# Fitting a helical minibinder to a DegP-like PDZ domain

The binder covers a surface where strands bearing threonine, glutamine and leucine run beside a partly hydrophobic helix, bordered by acidic side chains, an arginine and a loop phenylalanine. This surface belongs to the PDZ domain of the probable periplasmic serine endoprotease DegP-like from Chlamydia pneumoniae.

Target sequence: QLIRDGQVTRGFLGVTLQPIDAELAACYKLEKVYGALVTDVVKGSPADKAGLKQEDVIIAYNGKEVDSLSMFRNAVSLMNPDTRIVLKVVRE

The 94-residue binder meets it mainly through its second and third helices.

Starting sequence: MEEVFKEIRDEFIDLFEELVEEEIDKLEYYRKQGLSDEVIIQIAADEITDSLGDPIKKAIRKKVSKKDFPKLFVRLTNYFSRQARKKIRKKLNQ

In silico complex, binder last:
């Protein structure tokens, strides 16, 4: 299990995300059912520049766990364009 | 696996197109909110692929083992996300 920190700016990341349920948590061998699964990264986006990849699981942002995808999306959308966000990522 | 991908993809084309039309109906509302085209495309694609998530998982479970499930799920949702972005961008450019 690989954990990475990355930087992304503002409330538009350029990722497609799916929620992690019990089935996906088991598939990705997560310690619990949480996080957001990266299914696509828009080329040239802040997420791409930060090094996010397909099949990454975002488990935390700025030290706060991702307990729901809607909460994560909402938090990102409220950030100023130049705000730095630190993502904790599980990568296989 | 390529054949299973195509079968499931084809199974969801009609639902996908219906979801795209629903998002197209919202594009003027999004523009009136002052959102940039890139934000609108992201919102619309998110709504479409969120709606497809659980149905796609269900279809995959019927056809493949657990070991193949996550990659096929990511591949299918990636496909529809990219198609959604293309269709919404095309409509916004009209």
């Amino acid at each position: 299990q690989l954990i990475r920190d990355g930087q992304v700016t503002r409330g538009f990341l350029g990722v497609t995300l799916q929620p992690i349920d019990a089935e996906l948590a088991a598939c990705y061998k997560l310690e619990k059912v949480y996080g957001a699964l990266v299914t696509d990264v828009v080329k040239g986006s802040p997420a791409d520049k930060a090094g996010l990849k397909q099949e990454d699981v975002i488990i935390a942002y700025n030290g706060k766990e991702v307990d729901s995808l809607s909460m994560f999306r909402n938090a990102v959308s409220l950030m100023n364009p130049d705000t730095r966000i630190v993502l904790k990522v599980v990568r296989e | 696996m390529e054949e299973v991908f195509k079968e499931i993809r084809d199974e969801f084309i009609d639902l996908f197109e219906e979801l795209v039309e629903e998002e197209i109906d919202k594009l003027e509302y999004y523009r009136k909110q002052g959102l940039s085209d890139e934000v609108i495309i992201q919102i619309a694609a998110d709504e479409i692929t969120d709606s497809l998530g659980d149905p796609i998982k269900k279809a995959i479970r019927k056809k493949v083992s657990k070991k193949d499930f996550p990659k096929l799920f990511v591949r299918l949702t990636n496909y529809f996300s990219r198609q959604a972005r293309k269709k919404i961008r095309k409509k916004l450019n009209q």

All structures and binding outcomes here are computed predictions, not measurements. Each design is made from, and compared with, the best so far, called the working design. Target residues are always labelled as such; all others are the binder's.

## Design 1: glutamine in place of Glu38, glutamate in place of Lys57, glutamine in place of Arg85

This design scores far below the starting one, and no reliable complex emerges. Lys57 originally forms a salt bridge with target Asp21, so glutamate may turn attraction into repulsion, though its effect is not isolated.

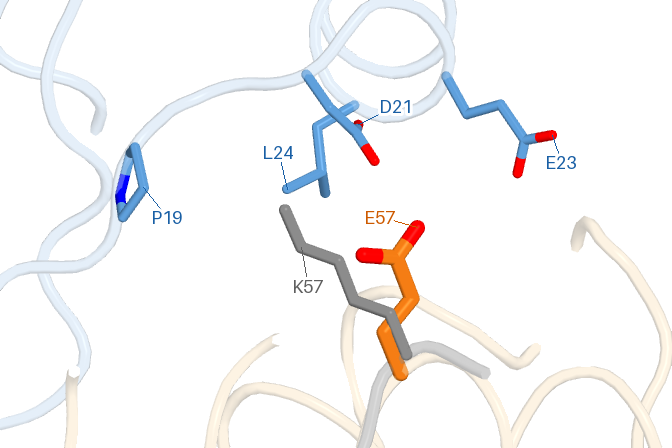
Glutamate (orange) in place of Lys57 (gray), with target Asp21, Glu23 and Leu24 in blue. Here and below, any dashes link polar atoms that lie close in one sampled model; a bond that most other predictions lack is treated as absent in the text.

## Design 2: serine in place of Lys66, isoleucine in place of Asn78, tryptophan in place of Arg85

The result is predicted to bind more weakly. Isoleucine rests against target Thr39 and Asp40 but cannot reproduce asparagine's hydrogen bonds to them. Tryptophan still meets target Val42 while losing the bond to target Thr16, and position 66 stays peripheral. Packing alone seems a poor substitute on these polar strands.

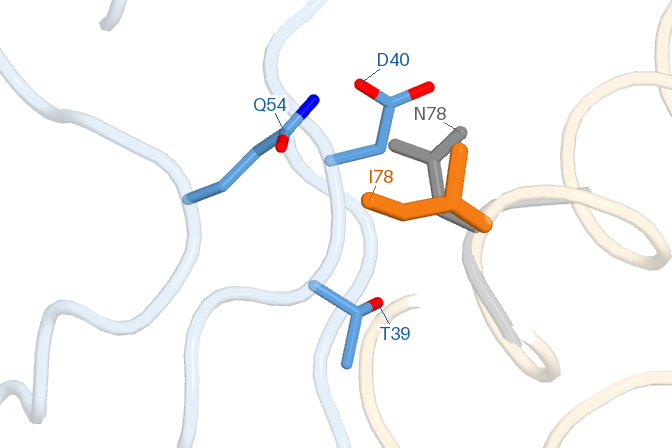
Isoleucine in place of Asn78, beside target Thr39, Asp40 and Gln54.

## Design 3: leucine in place of Asp46, isoleucine in place of Thr49, methionine in place of Arg61

A much weaker binder is expected, with no dependable placement. Asp46 normally pairs with target Arg73, and Arg61 with target Glu23. Uncharged side chains cannot make these salt bridges, a plausible reason for the decline.

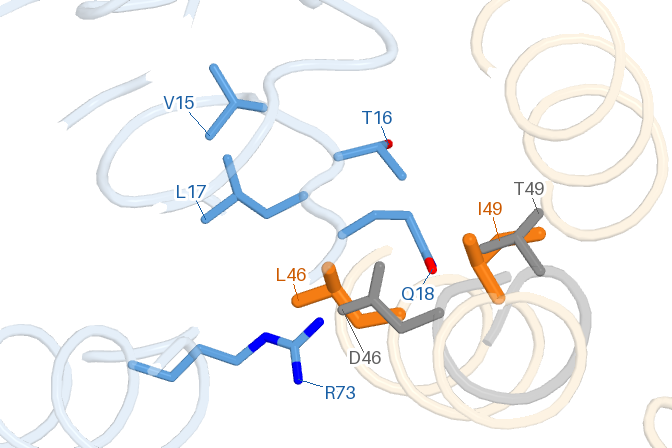
Leucine in place of Asp46 and isoleucine in place of Thr49, near target Gln18 and Arg73.

## Design 4: histidine in place of Phe69, arginine in place of Lys71, leucine in place of Arg85

This combination scores below the working design. Histidine loses phenylalanine's packing against target Glu23 and Leu24, and leucine gives up the hydrogen bond to target Thr16. Arg71, although still positive, only grazes target Glu55: conserving a charge need not conserve a salt bridge.

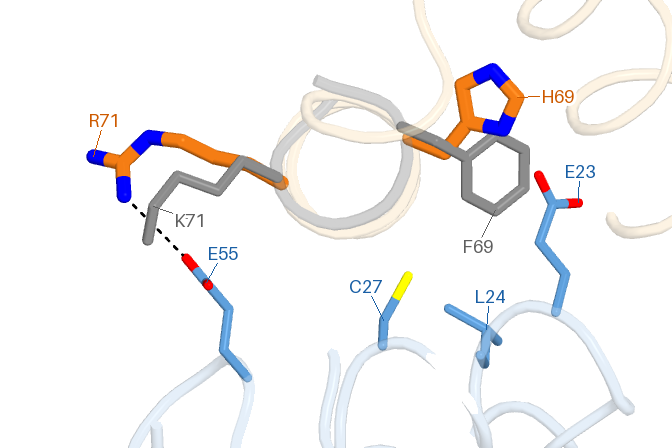
Histidine in place of Phe69 and arginine in place of Lys71, with target Glu23, Leu24 and Glu55.

## Design 5: methionine in place of Pro70, threonine in place of Val74, histidine in place of Arg85

Predicted binding is far weaker, and the arrangement is uncertain. In the working design, Pro70 lies against target Cys27 and Tyr28, and Val74 against target Leu37 and Thr39. Extra length at one and polarity at the other may spoil that fit.

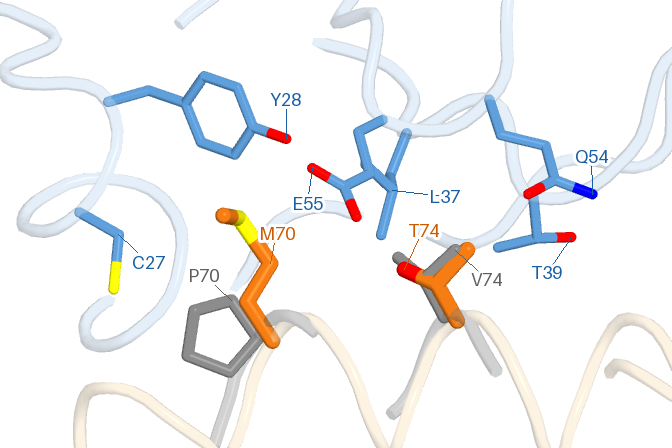
Threonine in place of Val74 and methionine in place of Pro70, near target Cys27, Tyr28 and Leu37.

## Design 6: valine in place of Lys57, tyrosine in place of Pro70, glutamate in place of Arg85

The design scores far below the working one, without a trustworthy complex. Valine cannot pair with target Asp21, and glutamate brings negative charge toward target Asp40. Either could contribute, as could tyrosine's bulk.

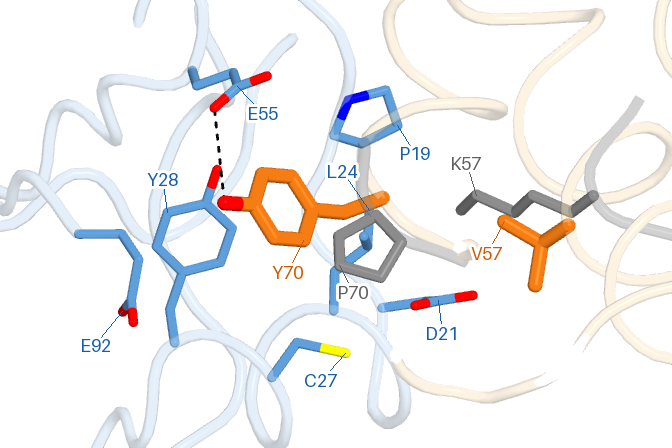
Tyrosine in place of Pro70 and valine in place of Lys57, with target Asp21, Cys27 and Tyr28.

## Design 7: asparagine in place of Gly53, asparagine in place of Lys71, leucine in place of Arg85

This one is predicted to bind much more weakly. Asn53 gains a hydrogen bond to target Gln18, but the Thr49 backbone loses its own, and Gln42 leaves target Phe12 and Val15. A side chain at 53 may displace the second helix. Meanwhile, Asn71 trades the salt bridge with target Glu55 for a hydrogen bond, and Leu85 makes no lasting contact.

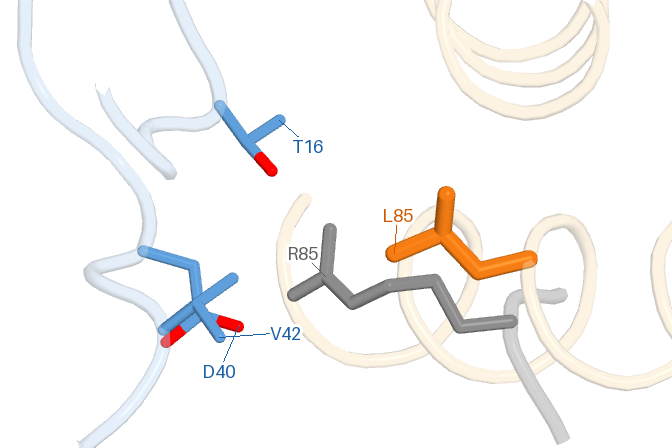
Leucine in place of Arg85, with target Thr16, Asp40 and Val42.

## Design 8: glutamine in place of Glu38, serine in place of Asn78, tyrosine in place of Arg85

Tighter binding is predicted, and all three replacements enter the working design. Gln38 settles against target Phe12, which glutamate only brushed. The small, polar Ser78 hydrogen-bonds to target Asp40 and Gln54, giving up the backbone of target Thr39. Tyr85 retains target Val42, although positions 81 and 85 lose their bonds to target Thr16. The gains presumably outweigh the losses, but no single replacement can take the credit.

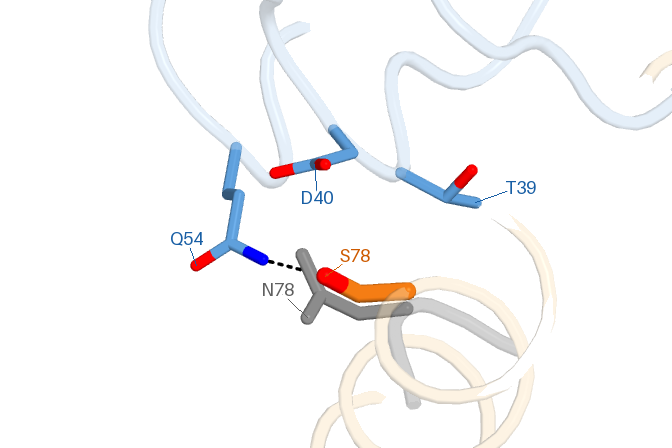
Serine in place of Asn78, beside target Thr39, Asp40 and Gln54.

## Design 9: arginine in place of Gln33, serine in place of Gln38, lysine in place of Asp50

This set scores below the new working design. Lys50 forfeits the salt bridge to target Arg73, and serine scarcely reaches target Phe12. These losses probably matter more than position 33, whose contacts were already faint.

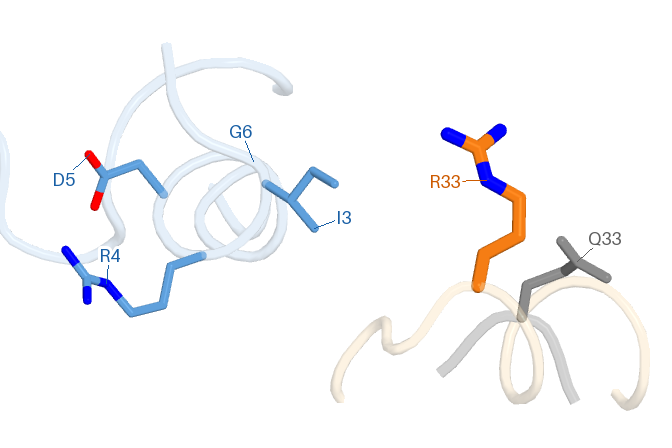
Arginine in place of Gln33, with target Arg4, Asp5 and Gly6.

## Design 10: tyrosine in place of each of Gln33, Asp46 and Gly53

The design is expected to be a far weaker binder and cannot be placed with confidence. Tyr46 removes the charge that pairs with target Arg73, while a ring at 53 may crowd target Gln18.

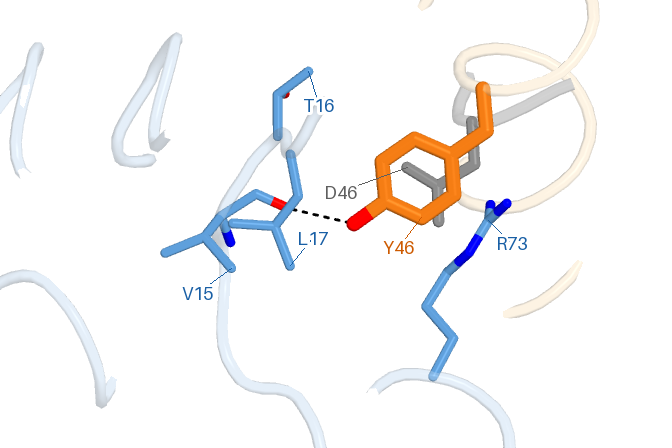
Tyrosine in place of Asp46, near target Val15, Leu17 and Arg73.

## Design 11: aspartate in place of Ile43, isoleucine in place of Lys66, glycine in place of Val74

Modelled binding weakens sharply, leaving no credible complex. Glycine removes the side chain that fits among target Leu37, Thr39, Gln54 and Glu55. Ile43 has no consistent target contact, so any harm from aspartate may come through the binder's own fold.

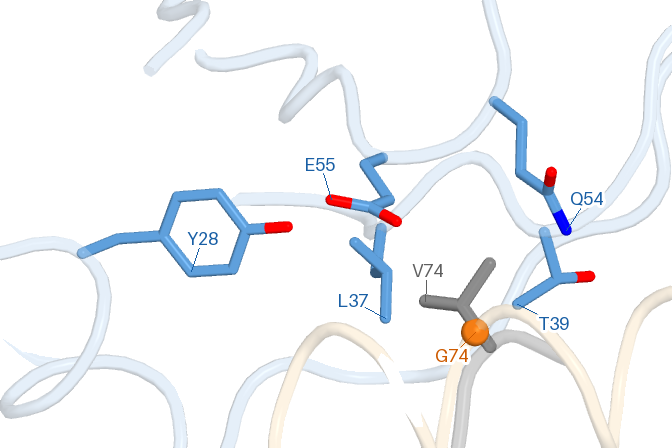
Glycine in place of Val74, with target Leu37, Thr39, Gln54 and Glu55.

## Design 12: glutamate in place of Gln38, phenylalanine in place of Lys57, aspartate in place of Ser78

These replacements score far below the working design, and the new contacts are uncertain. Phenylalanine cannot form the salt bridge to target Asp21, and Asp78 would probably be repelled by target Asp40.

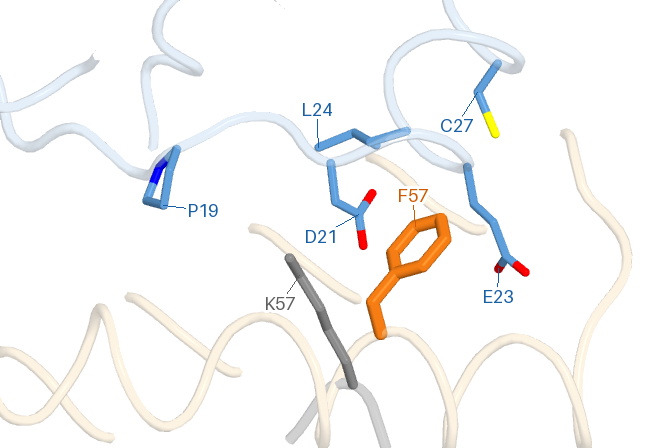
Phenylalanine in place of Lys57, near target Pro19, Asp21 and Leu24.

## Design 13: aspartate in place of Gln38, methionine in place of Thr77, arginine in place of Tyr85

This is expected to be a stronger binder and becomes the working design, with Ser78 retained. The returning Arg85 restores its hydrogen bond to target Thr16 while lying against target Val42. Asp38 keeps contact with target Phe12, and Met77 with target Gln18 and Thr39. Flexible methionine may fill that space better than threonine, but the contributions cannot be separated.

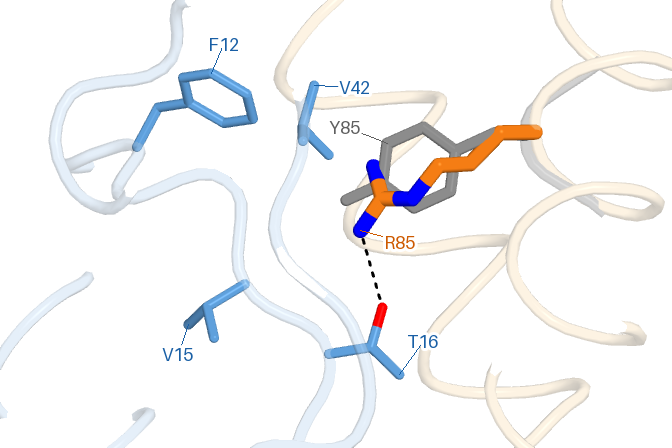
Arginine in place of Tyr85, with target Thr16 and Val42.

## Design 14: leucine in place of Ala44, arginine in place of Lys57, glycine in place of Ser78

The result scores about level with the working design, which stays unchanged. Arg57 preserves the salt bridge to target Asp21 and adds a hydrogen bond to the backbone of target Pro19. That may offset glycine's loss of the bonds to target Asp40 and Gln54. Position 44 remains off the interface.

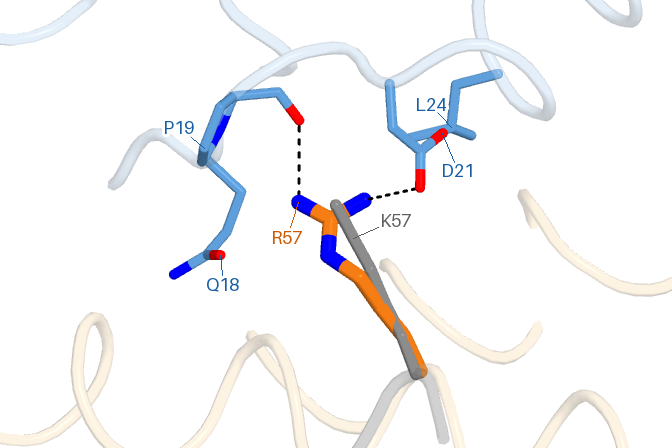
Arginine in place of Lys57, beside target Pro19 and Asp21.

## Design 15: leucine in place of Lys57, tyrosine in place of Phe73, asparagine in place of Ser81

Here the prediction is for weaker binding. Tyr73 preserves the ring's packing and adds a hydrogen bond to target Gln18. This apparently fails to compensate for Leu57 losing the salt bridge to target Asp21 and Asn81 losing the hydrogen bond to target Thr16.

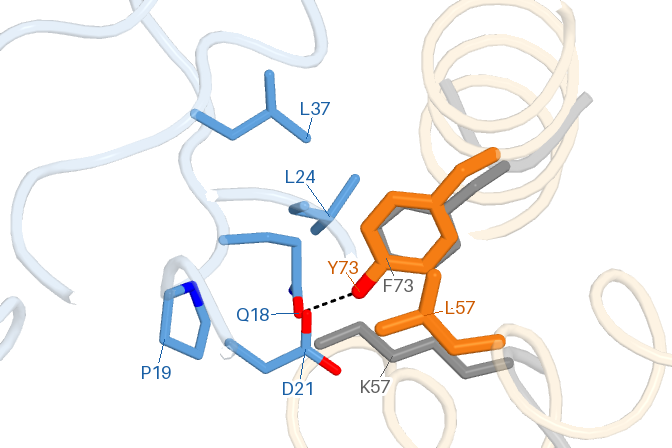
Tyrosine in place of Phe73 and leucine in place of Lys57, with target Gln18, Asp21, Leu24 and Leu37.

## Design 16: tryptophan in place of Leu35, asparagine in place of Gly53, tyrosine in place of Pro70

This design scores far below the working one. Tyr70 gains hydrogen bonds to target Tyr28 and Glu55, but Phe69 loses its packing against target Glu23, as does Phe73 against target Leu24. Asn53 again bonds to target Gln18 as Thr49 lets go, and Trp35, in a loop, merely skims target Arg10. Larger side chains may win local contacts while disturbing their neighbours.

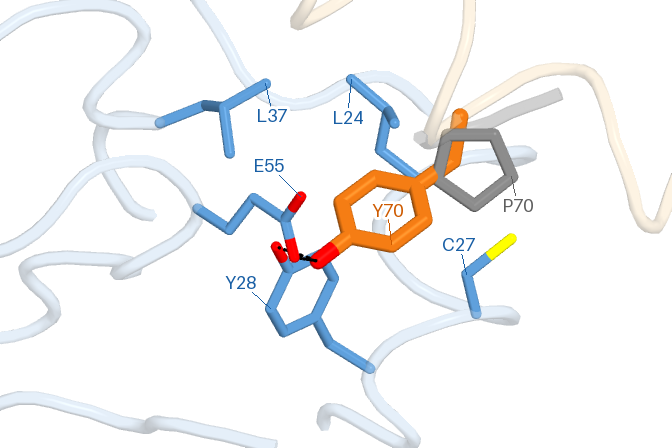
Tyrosine in place of Pro70, among target Leu24, Tyr28 and Glu55.

## Design 17: isoleucine in place of Asp46, isoleucine in place of Pro70, glutamate in place of Val74

Much weaker binding is predicted, with no convincing arrangement. The charge partner of target Arg73 is gone, and Glu74 would put an acid beside hydrophobic target Leu37 and acidic target Glu55, probably a poor match for both.

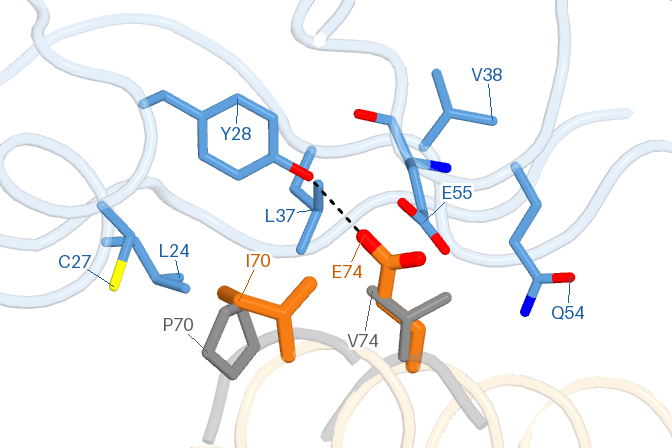
Glutamate in place of Val74 and isoleucine in place of Pro70, near target Tyr28, Leu37 and Glu55.

## Design 18: leucine in place of Gln42, tyrosine in place of Phe69, glutamine in place of Ser81

A weaker binder is expected. Leu42 still meets target Phe12, but its side chain cannot hydrogen-bond to the backbone of target Val15, and Gln81 loses the bond to target Thr16. A new bond from Tyr69 to target Asp21 seems insufficient compensation.

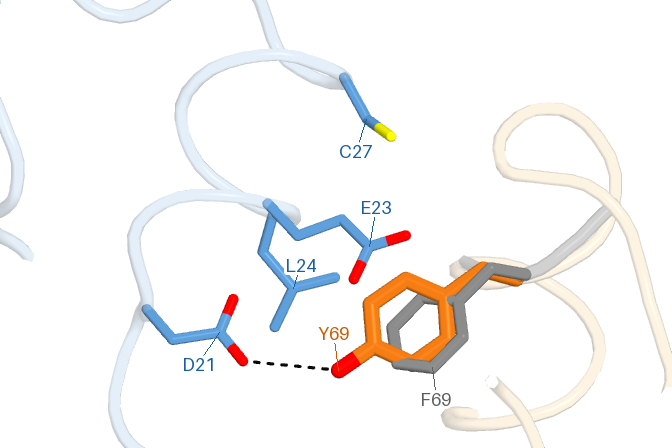
Tyrosine in place of Phe69, with target Asp21, Glu23 and Leu24.

## What this target wants from a binder

Design 13 is the best overall and scores far above the start, with a confidently modelled interface. It carries aspartate in place of Glu38, methionine in place of Thr77 and serine in place of Asn78.

Final sequence: MEEVFKEIRDEFIDLFEELVEEEIDKLEYYRKQGLSDDVIIQIAADEITDSLGDPIKKAIRKKVSKKDFPKLFVRLMSYFSRQARKKIRKKLNQ

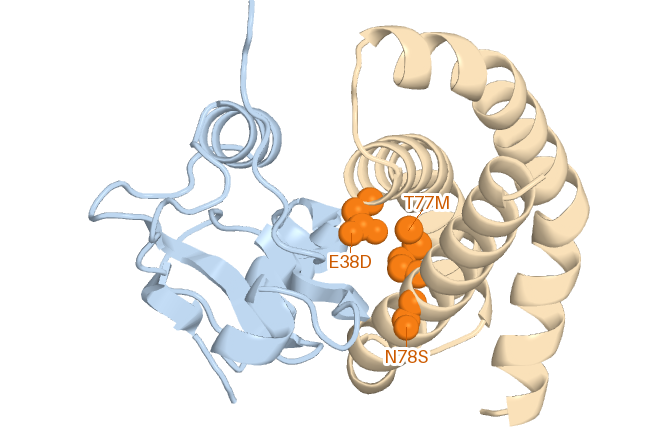
The final complex, with the target pale blue, the binder pale orange and side chains that differ from the start as orange spheres.

Because replacements come in groups, preferences at single positions are inferences. The predictions favor a hydrophobic face on the third helix: aromatic Phe69 and Phe73 over target Leu24, compact Pro70 against target Tyr28, Val74 against target Leu37, and Met77 over target Gln18 and Thr39.

Around it, they favor complementary charges, with Asp46 and Asp50 facing target Arg73, and Lys57, Arg61 and Arg82 facing target Asp21, Glu23 and Asp40 respectively. Arginine also appears acceptable at 57. Polar side chains complete the fit: Gln42 bonds to the backbone of target Val15, Ser78 to target Asp40 and Gln54, and Ser81 and Arg85 to target Thr16, while Asp38 rests against target Phe12.

The predictions disfavor removing or reversing the second helix's paired charges, enlarging Gly53 or Pro70, shrinking Val74 or making it polar, and exchanging hydrogen bonds along the target's strands for hydrophobic contact alone.